# Fitting a minibinder to a Nocardioides SRPBCC protein

How does a small, soluble protein cover a greasy surface that also carries charges? That is the problem posed by this site on an SRPBCC family protein from Nocardioides, where helices rich in leucine and valine meet loops bearing both nonpolar and polar side chains. Our binder is a helical miniprotein of 63 residues. All structures here are models, so every effect on binding is a prediction, not a measurement.

Target sequence, possibly one domain of the protein: MPSFSLQPVTDADFEVGRPFTHRFTVRTSRSADEVFREIHGSRPLHWCTGIRRITWQSPKPFGVGTEREVAVSSGLVVQERYFLWDEATRVTAFLVESANLPLFRRFGERYTVTPTSDGGCEFLWEFVVEPKVPGPLQGLVLGLVKRLDLARLEKDTRAYFPA

Starting binder: MTEPERLRREITESLRPLRAAADRDEAARAWFLFGIATGLDLAREAGFDELREELEEVLRRFQ

A model of the two together, with the target as the first chain:
């Protein structure tokens, strides 16, 4: 299998106004602890129809430096490494270190799970996605990813978590 | 417009400029192929057999 390295992603890359960013929020009646546990459990993101499989490649306990492999249903396979893991605030983030296809310069995600006063929570899912293409094609490709891949994640996640 | 027609339009409009660049640019080629693969996955999930068959043929001829 070919392997293509990506450039690093940092927490600052997710700041509002930064390029290549996308985000959505799902409000749910489930507690923040339940949601945080499920997104880091034995079957993370099992509700996402665009994801074929996720395999943890680090032993517990999980934290900064934890690695996992994600196989996307379209054939992309990525190696992810967590660089932020704060259980007190329920914020975690990872970057893609390598992939089997040369599609991205940078790719990272940040999960934020925040309790709400009614006992539920908000799950904020943020992305940094920098395509590896010539400049004139970058907007087209970013639009494709957002409309076909990221929107699919949002739809599946909203359907899974009851309001 | 029907769901298969909308999916076909979205894929075709996105892929056309990538196809045009694919002969001269390896990244454009990779994205063209990935776009086809994404379209196939969506068509299979939705049961749009004619679209799936069309994209399979496009992939076969390109390679």

Each mutant carries one or two swaps in the binder and is compared with the reference, the best design so far.

## 1. Phe34→Met

Q: What happens when Phe34, in the binder's second helix, becomes methionine?

A: The swap is predicted to impair binding. Phenylalanine lies against target Ser74, Leu76, Leu101 and Leu103, while methionine keeps all but Leu101. A flexible chain probably fills this broad patch less well than a flat ring. The starting design remains the reference.

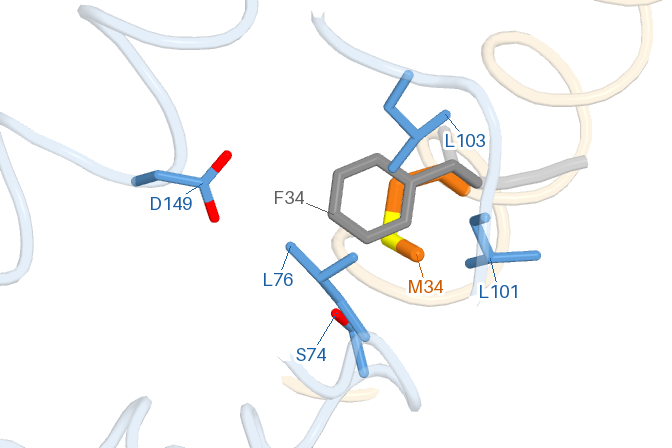
Phe34→Met beside target Leu76, Leu101 and Leu103, with the old side chain gray, the new one orange and target residues blue. Dashes in these pictures mark polar contacts in a single prediction; some don't hold up in repeat predictions, and the text doesn't count them.

## 2. Asp41→Trp and Leu42→Tyr

Q: How do two neighboring aromatics fare in the second helix?

A: This mutant is predicted to bind far worse and is dropped. Trp41 reaches target Thr49, Gly50, Ser73 and Arg152, but gives up aspartate's salt bridge to that arginine. Tyr42 loses leucine's contact with target Leu148 and only grazes Arg152. Either loss could matter, and added bulk does not appear to compensate.

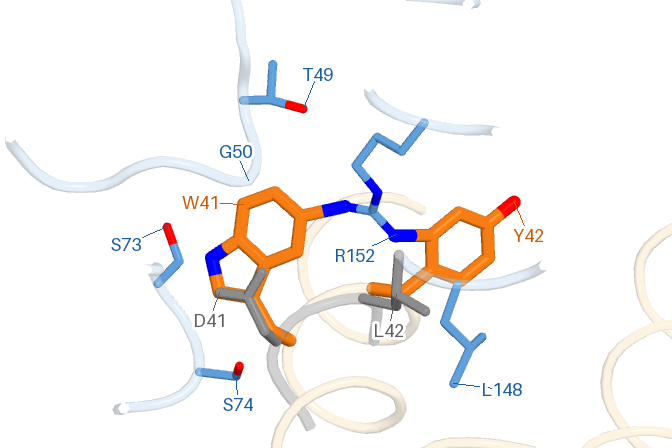
Asp41→Trp and Leu42→Tyr near target Ser73, Leu148 and Arg152.

## 3. Trp31→Phe

Q: What does a smaller ring do at position 31 of the second helix?

A: It is predicted to improve binding, and the mutant becomes the reference. Phenylalanine keeps tryptophan's contacts with target Leu103, Phe104, Pro131, Val133 and Val141, giving up Val145 and a hydrogen bond to the Leu103 backbone. Meanwhile, binder Glu26, Ala27 and Phe34 gain contacts with target Pro102, Lys132 and Asp149, respectively. The smaller ring may let the helix settle more comfortably.

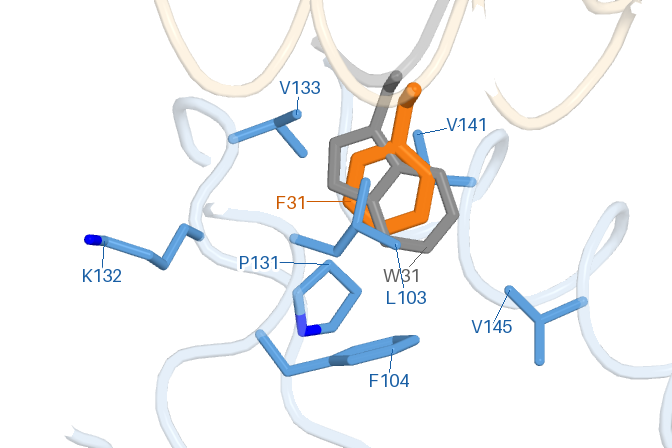
Trp31→Phe among target Leu103, Phe104, Pro131, Val133 and Val141.

## 4. Ala21→Leu and Glu26→Arg

Q: What follows from a larger side chain in the first helix and a reversed charge early in the second?

A: The pair comes out behind in the prediction, so neither is kept. Leu21 rests against target Leu137, which alanine only brushes. Arg26, however, has no stable partner, whereas glutamate lies against target Pro102. That loss may outweigh the gain, though the swaps cannot be separated here.

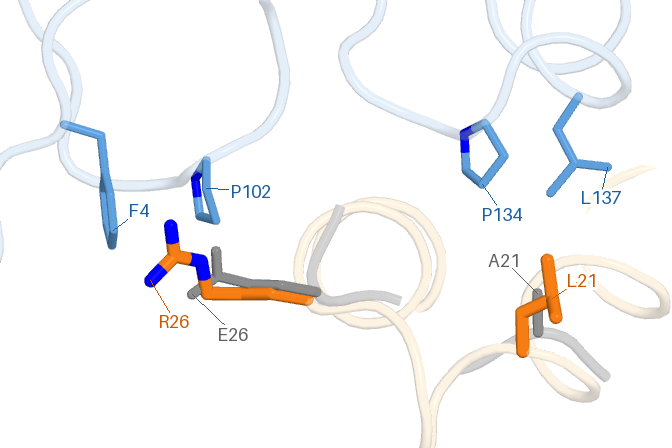
Ala21→Leu and Glu26→Arg with target Pro102 and Leu137.

## 5. Ala27→Val and Leu33→Asp

Q: How does the second helix respond to valine at 27 and aspartate at 33?

A: Together they are predicted to weaken binding, and the reference stands. Valine touches target Lys132 and Val133 just as alanine does, and neither residue at 33 engages the target consistently. Elsewhere, contacts with target Pro102, Leu140 and Leu148 fade. Both new residues favor helices less than the old ones, which might shift the fit.

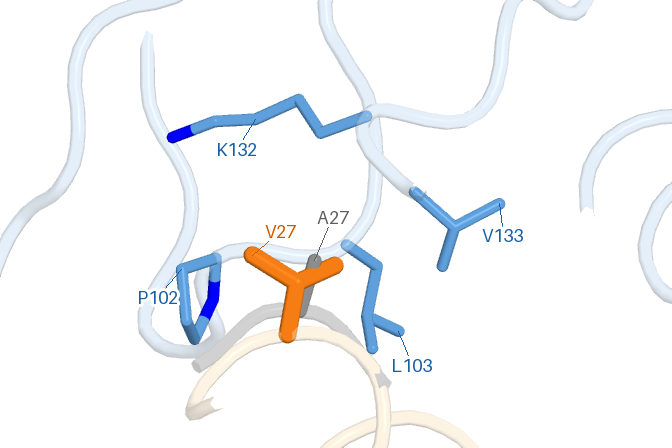
Ala27→Val beside target Lys132 and Val133.

## 6. Ser14→Pro

Q: What does proline do at position 14, within the first helix?

A: It is predicted to be tolerated, with no clear gain, so serine stays. Both residues touch target Leu140 and Leu144. Proline often strains a helix, but its nonpolar ring may suit these leucines enough to offset that cost.

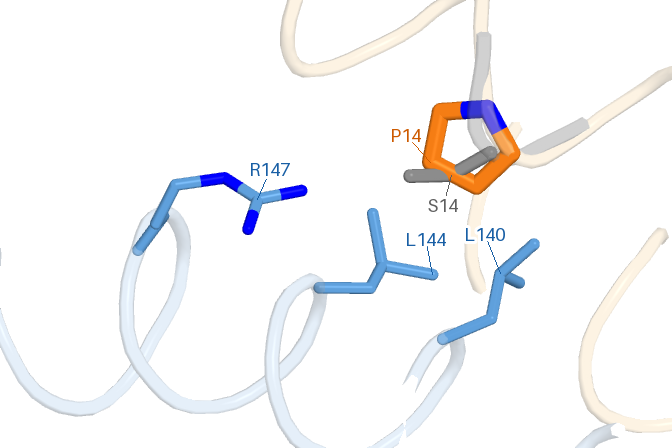
Ser14→Pro facing target Leu140 and Leu144.

## 7. Glu45→Phe

Q: What if an aromatic ring replaces the acid at 45, late in the second helix?

A: Predicted binding is about the same, and the reference holds. Glutamate forms a hydrogen bond to target Thr49 and a salt bridge to Arg152, while phenylalanine simply leans on Thr49. These polar links seem dispensable, perhaps because binder Asp41 also pairs with the arginine.

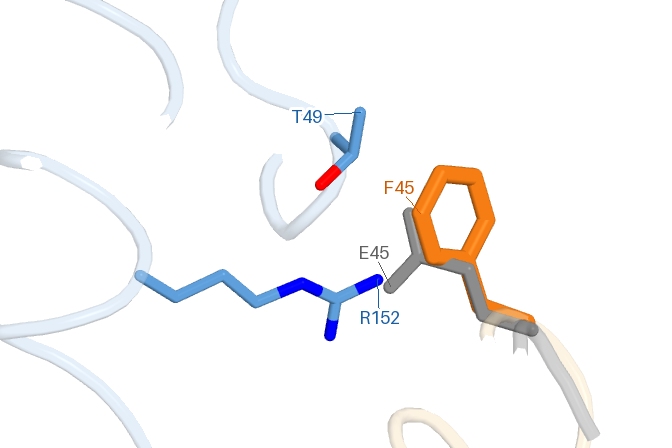
Glu45→Phe near target Thr49 and Arg152.

## 8. Phe31→Leu

Q: How does leucine compare with phenylalanine at 31?

A: The two come out roughly level in the prediction, and Phe31 is retained. Leucine keeps target Leu103 and Val141 but no longer reaches Phe104, Pro131 or Val133. The contacts do not explain why this costs so little, but an aromatic ring seems optional here.

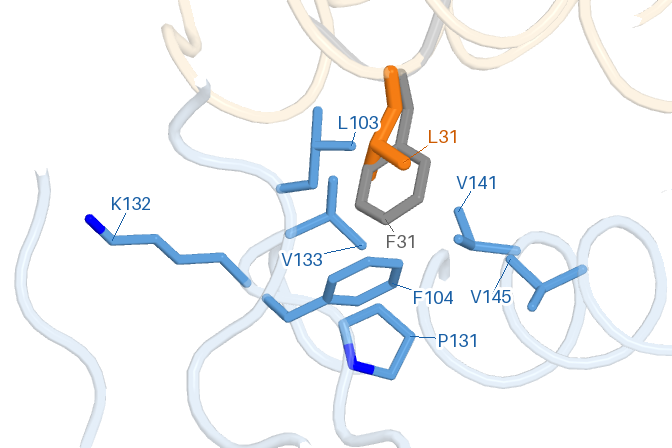
Phe31→Leu with target Leu103, Phe104, Pro131, Val133 and Val141.

## 9. Ser14→Asp and Ala27→Lys

Q: What comes of adding a charge to each helix, at 14 and 27?

A: The combination is predicted to be severely damaging and is discarded. Modeling yields no reliable placement of the binder, so we cannot describe new contacts. In the reference, Ser14 faces target Leu140 and Leu144, and Ala27 meets target Lys132 and Val133. Burying an acid among leucines or bringing two lysines together could each be costly.

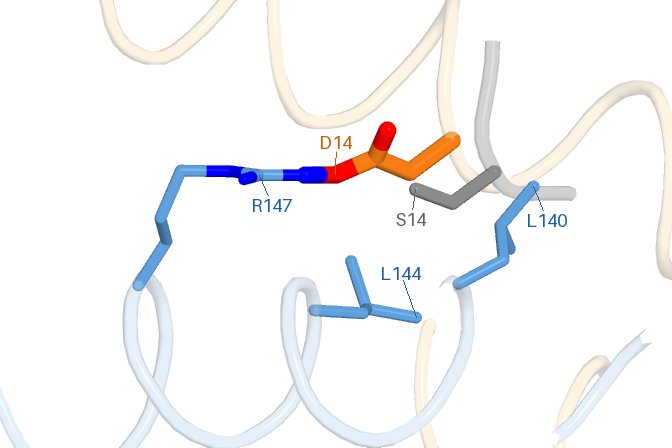
Ser14→Asp with target Leu140, Leu144 and Arg147.

## 10. Leu18→Tyr

Q: What does tyrosine make of position 18 in the first helix?

A: The mutant falls far behind in the prediction, and leucine stays. Tyrosine keeps leucine's contacts with target Leu140 and Val141, hydrogen bonds to their backbone and adds Leu137. But binder Ile11 and Thr38 lose target Leu148, and binder Ser14 loses Leu140. The large ring probably wedges the surfaces apart, so local gains can mislead.

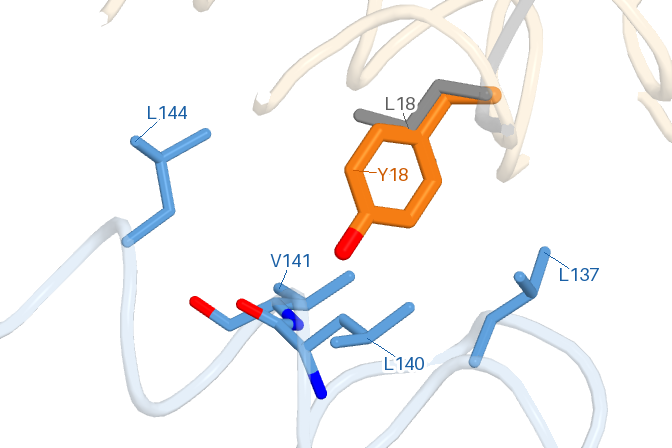
Leu18→Tyr against target Leu137, Leu140 and Val141.

## 11. Glu13→Asp

Q: Does the length of the acid at 13, in the first helix, matter?

A: Shortening it leaves predicted binding essentially unchanged, and the swap is not adopted. Either acid only skims target Leu140, so there is probably little to gain or lose.

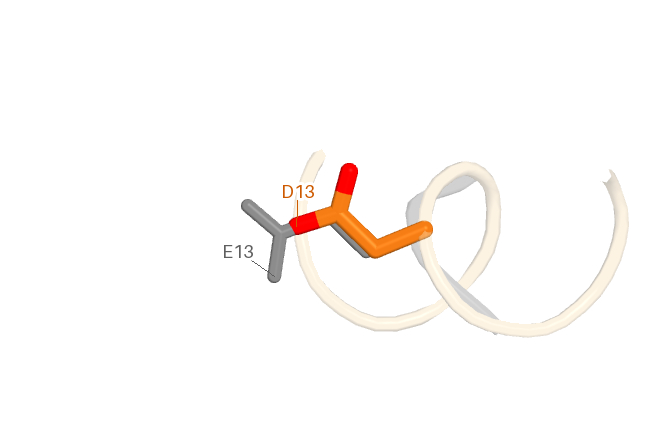
Glu13→Asp, with no target residue close enough to be drawn.

## 12. Glu26→Ile

Q: How does a branched, nonpolar residue fare at 26?

A: Isoleucine is predicted to impair binding sharply, so Glu26 remains. It scarcely reaches target Pro102, against which glutamate rests. Farther away, binder Leu18 loses target Val141, and binder Glu45 loses its hydrogen bond to target Thr49. Glutamate may help seat the binder, though these contacts hardly account for so large an effect.

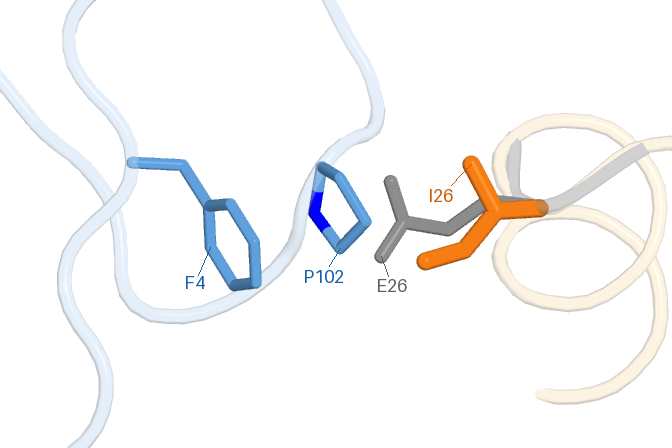
Glu26→Ile near target Phe4 and Pro102.

## 13. Glu13→Arg

Q: What does reversing the charge at 13 do?

A: It is predicted to be tolerated without benefit, leaving the reference as it is. Glutamate's faint contact with target Leu140 gives way to an arginine close to target Arg147. Like charges repel, but at the rim of the interface water probably screens them.

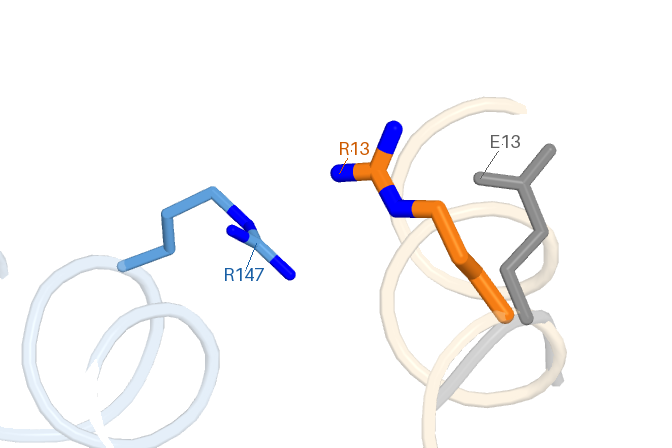
Glu13→Arg near target Arg147.

## 14. Leu7→Met and Glu26→Asn

Q: What is the effect of methionine early in the first helix together with asparagine at 26?

A: The mutant is predicted to bind worse and is set aside. Met7 loses leucine's slight contact with target Leu148, and Asn26 only brushes target Pro102. Blame cannot be assigned cleanly, but arginine, isoleucine and asparagine at 26 all loosen that proline contact, each in a mutant predicted to bind less well.

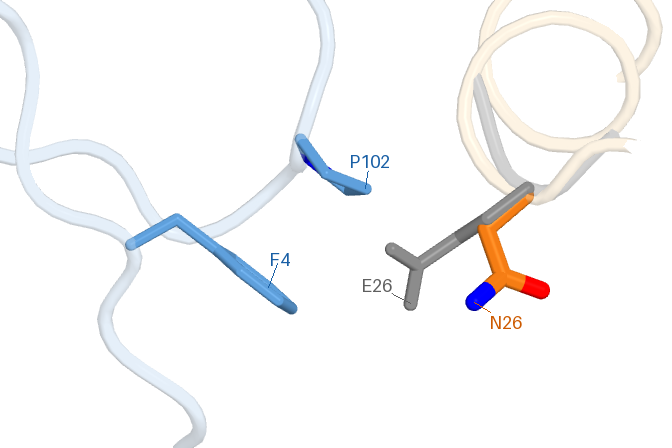
Glu26→Asn near target Phe4 and Pro102.

## 15. Ser14→Val and Gly35→Phe

Q: What happens with valine at 14 in the first helix and phenylalanine at 35 in the second?

A: The pair is predicted to strengthen binding, and this mutant becomes the reference. Val14 keeps serine's contacts with target Leu140 and Leu144 and adds Val141. Where glycine hardly meets Leu144, Phe35 covers target Val141, Leu144 and Val145. Both swaps plausibly bury more of this nonpolar helix, so they share the credit.

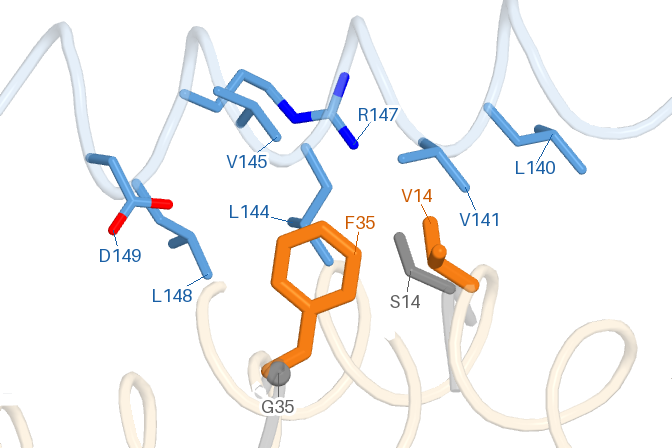
Ser14→Val and Gly35→Phe along target Leu140, Val141, Leu144 and Val145.

## 16. Phe35→Leu and Glu45→Asp

Q: How does the second helix take smaller side chains at 35 and 45?

A: The prediction shows little difference, and the reference is kept. Leu35 holds target Leu144 but lets go of Val141 and Val145. Asp45 preserves glutamate's salt bridge to target Arg152. Covering Leu144 may be most of what position 35 needs to do.

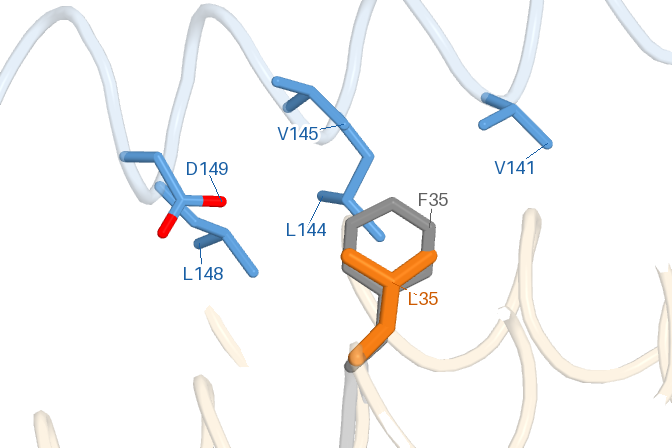
Phe35→Leu beside target Val141, Leu144 and Val145.

## 17. Phe35→Met and Leu42→Ile

Q: What about methionine at 35 with isoleucine at 42?

A: These swaps are predicted to be about neutral and are not carried forward. Met35 retains only target Leu144 among the ring's partners, while Ile42 meets target Leu148 and Arg152 as leucine does. Both positions seem to accept a similar nonpolar residue.

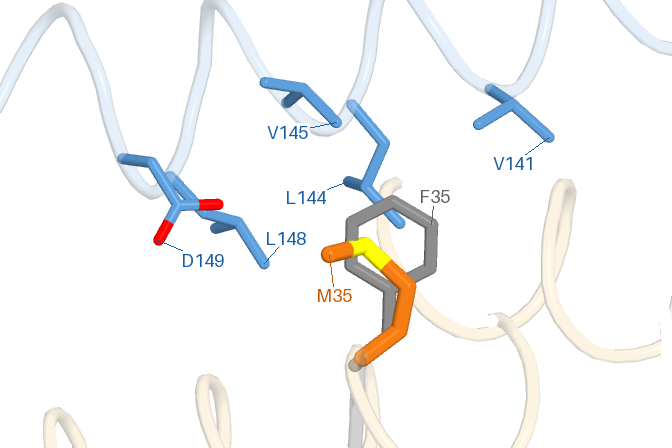
Phe35→Met beside target Val141, Leu144 and Val145.

## 18. Phe35→Met and Thr38→Ile

Q: And if Met35 is paired with isoleucine at 38, one turn along the helix?

A: This pairing is predicted to weaken binding greatly, so the reference stays. Met35 again touches only target Leu144. Ile38 keeps threonine's contact with target Leu148 and also meets Asp149, which binder Phe34 loses. Since Met35 is tolerated in the previous mutant, suspicion falls on Ile38, which may crowd the aspartate with a nonpolar group.

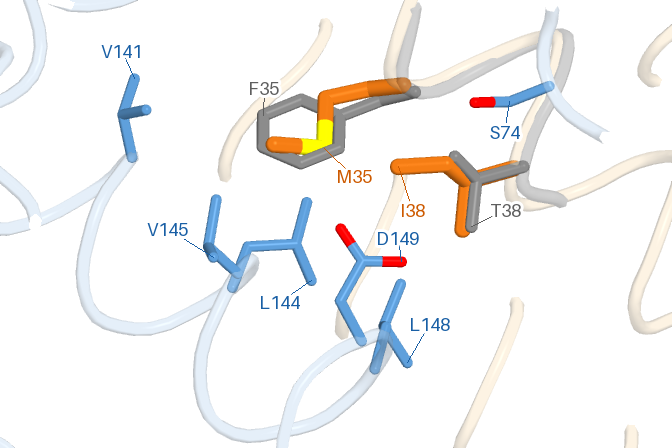
Phe35→Met and Thr38→Ile near target Leu144, Leu148 and Asp149.

## 19. Glu10→Gln and Phe35→Tyr

Q: What results from removing a charge at 10, in the first helix, and adding a hydroxyl at 35?

A: The mutant comes out behind in the prediction and is not kept. Gln10, like glutamate, only skirts the target around Leu144 and Arg147. Tyr35 keeps target Leu144 but trades Val141 for Leu148 and Asp149, hydrogen bonding to Asp149 and the Val145 backbone. Binder Thr38 and Leu42 lose target Leu148. Tyrosine may displace its neighbors, though Gln10 could also contribute.

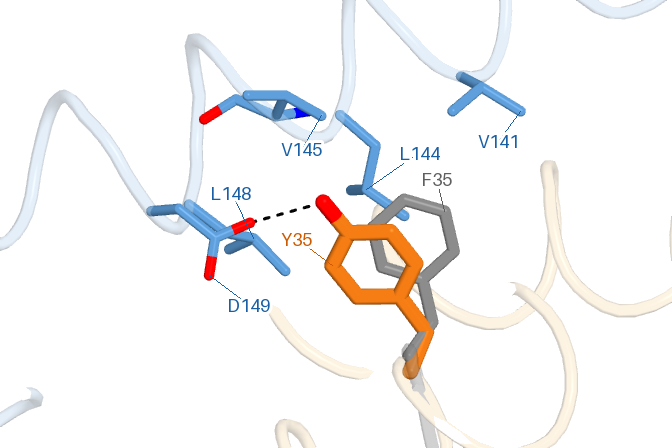
Phe35→Tyr with target Leu144, Val145, Leu148 and Asp149.

## What this target wants

The best design is mutant 15, carrying Ser14→Val, Trp31→Phe and Gly35→Phe. It is predicted to bind far better than the starting binder, with a confidently modeled interface.

Final binder: MTEPERLRREITEVLRPLRAAADRDEAARAFFLFFIATGLDLAREAGFDELREELEEVLRRFQ

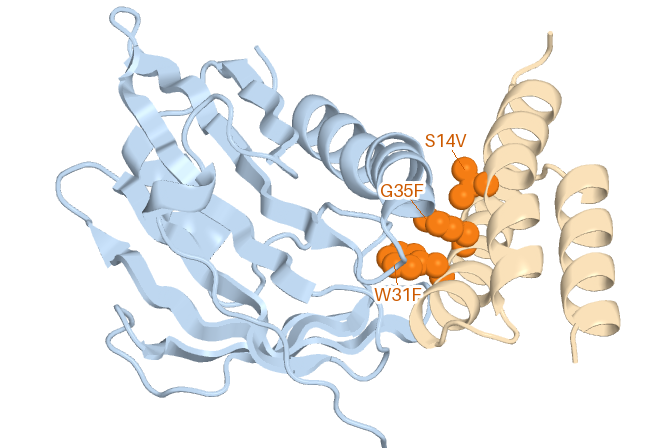
The final complex, with the target pale blue, the binder pale orange and the side chains that differ from the start as orange spheres.

The predictions favor a closely fitted nonpolar core. Binder position 31 suits phenylalanine or leucine between target Leu103 and Val141, and 34 prefers phenylalanine to methionine against target Leu76 and Leu103. Along the target helix from Leu140 to Val145, they favor valine at 14, leucine at 18, and phenylalanine, leucine or methionine at 35.

Around that core, they favor keeping binder Glu26 against target Pro102, a small Ala27 by target Lys132, Thr38 and an aliphatic residue at 42 on target Leu148, and Asp41 paired with target Arg152. Binder positions 13 and 45 allow more freedom.

The clearest things to avoid are tyrosine at 18 and isoleucine at 26. Evidence from paired swaps also counts against new charges at 14 and 27, aromatics at 41 and 42, isoleucine at 38 and tyrosine at 35. In these models, an extra contact or hydrogen bond is worth little if it unseats the surrounding nonpolar fit.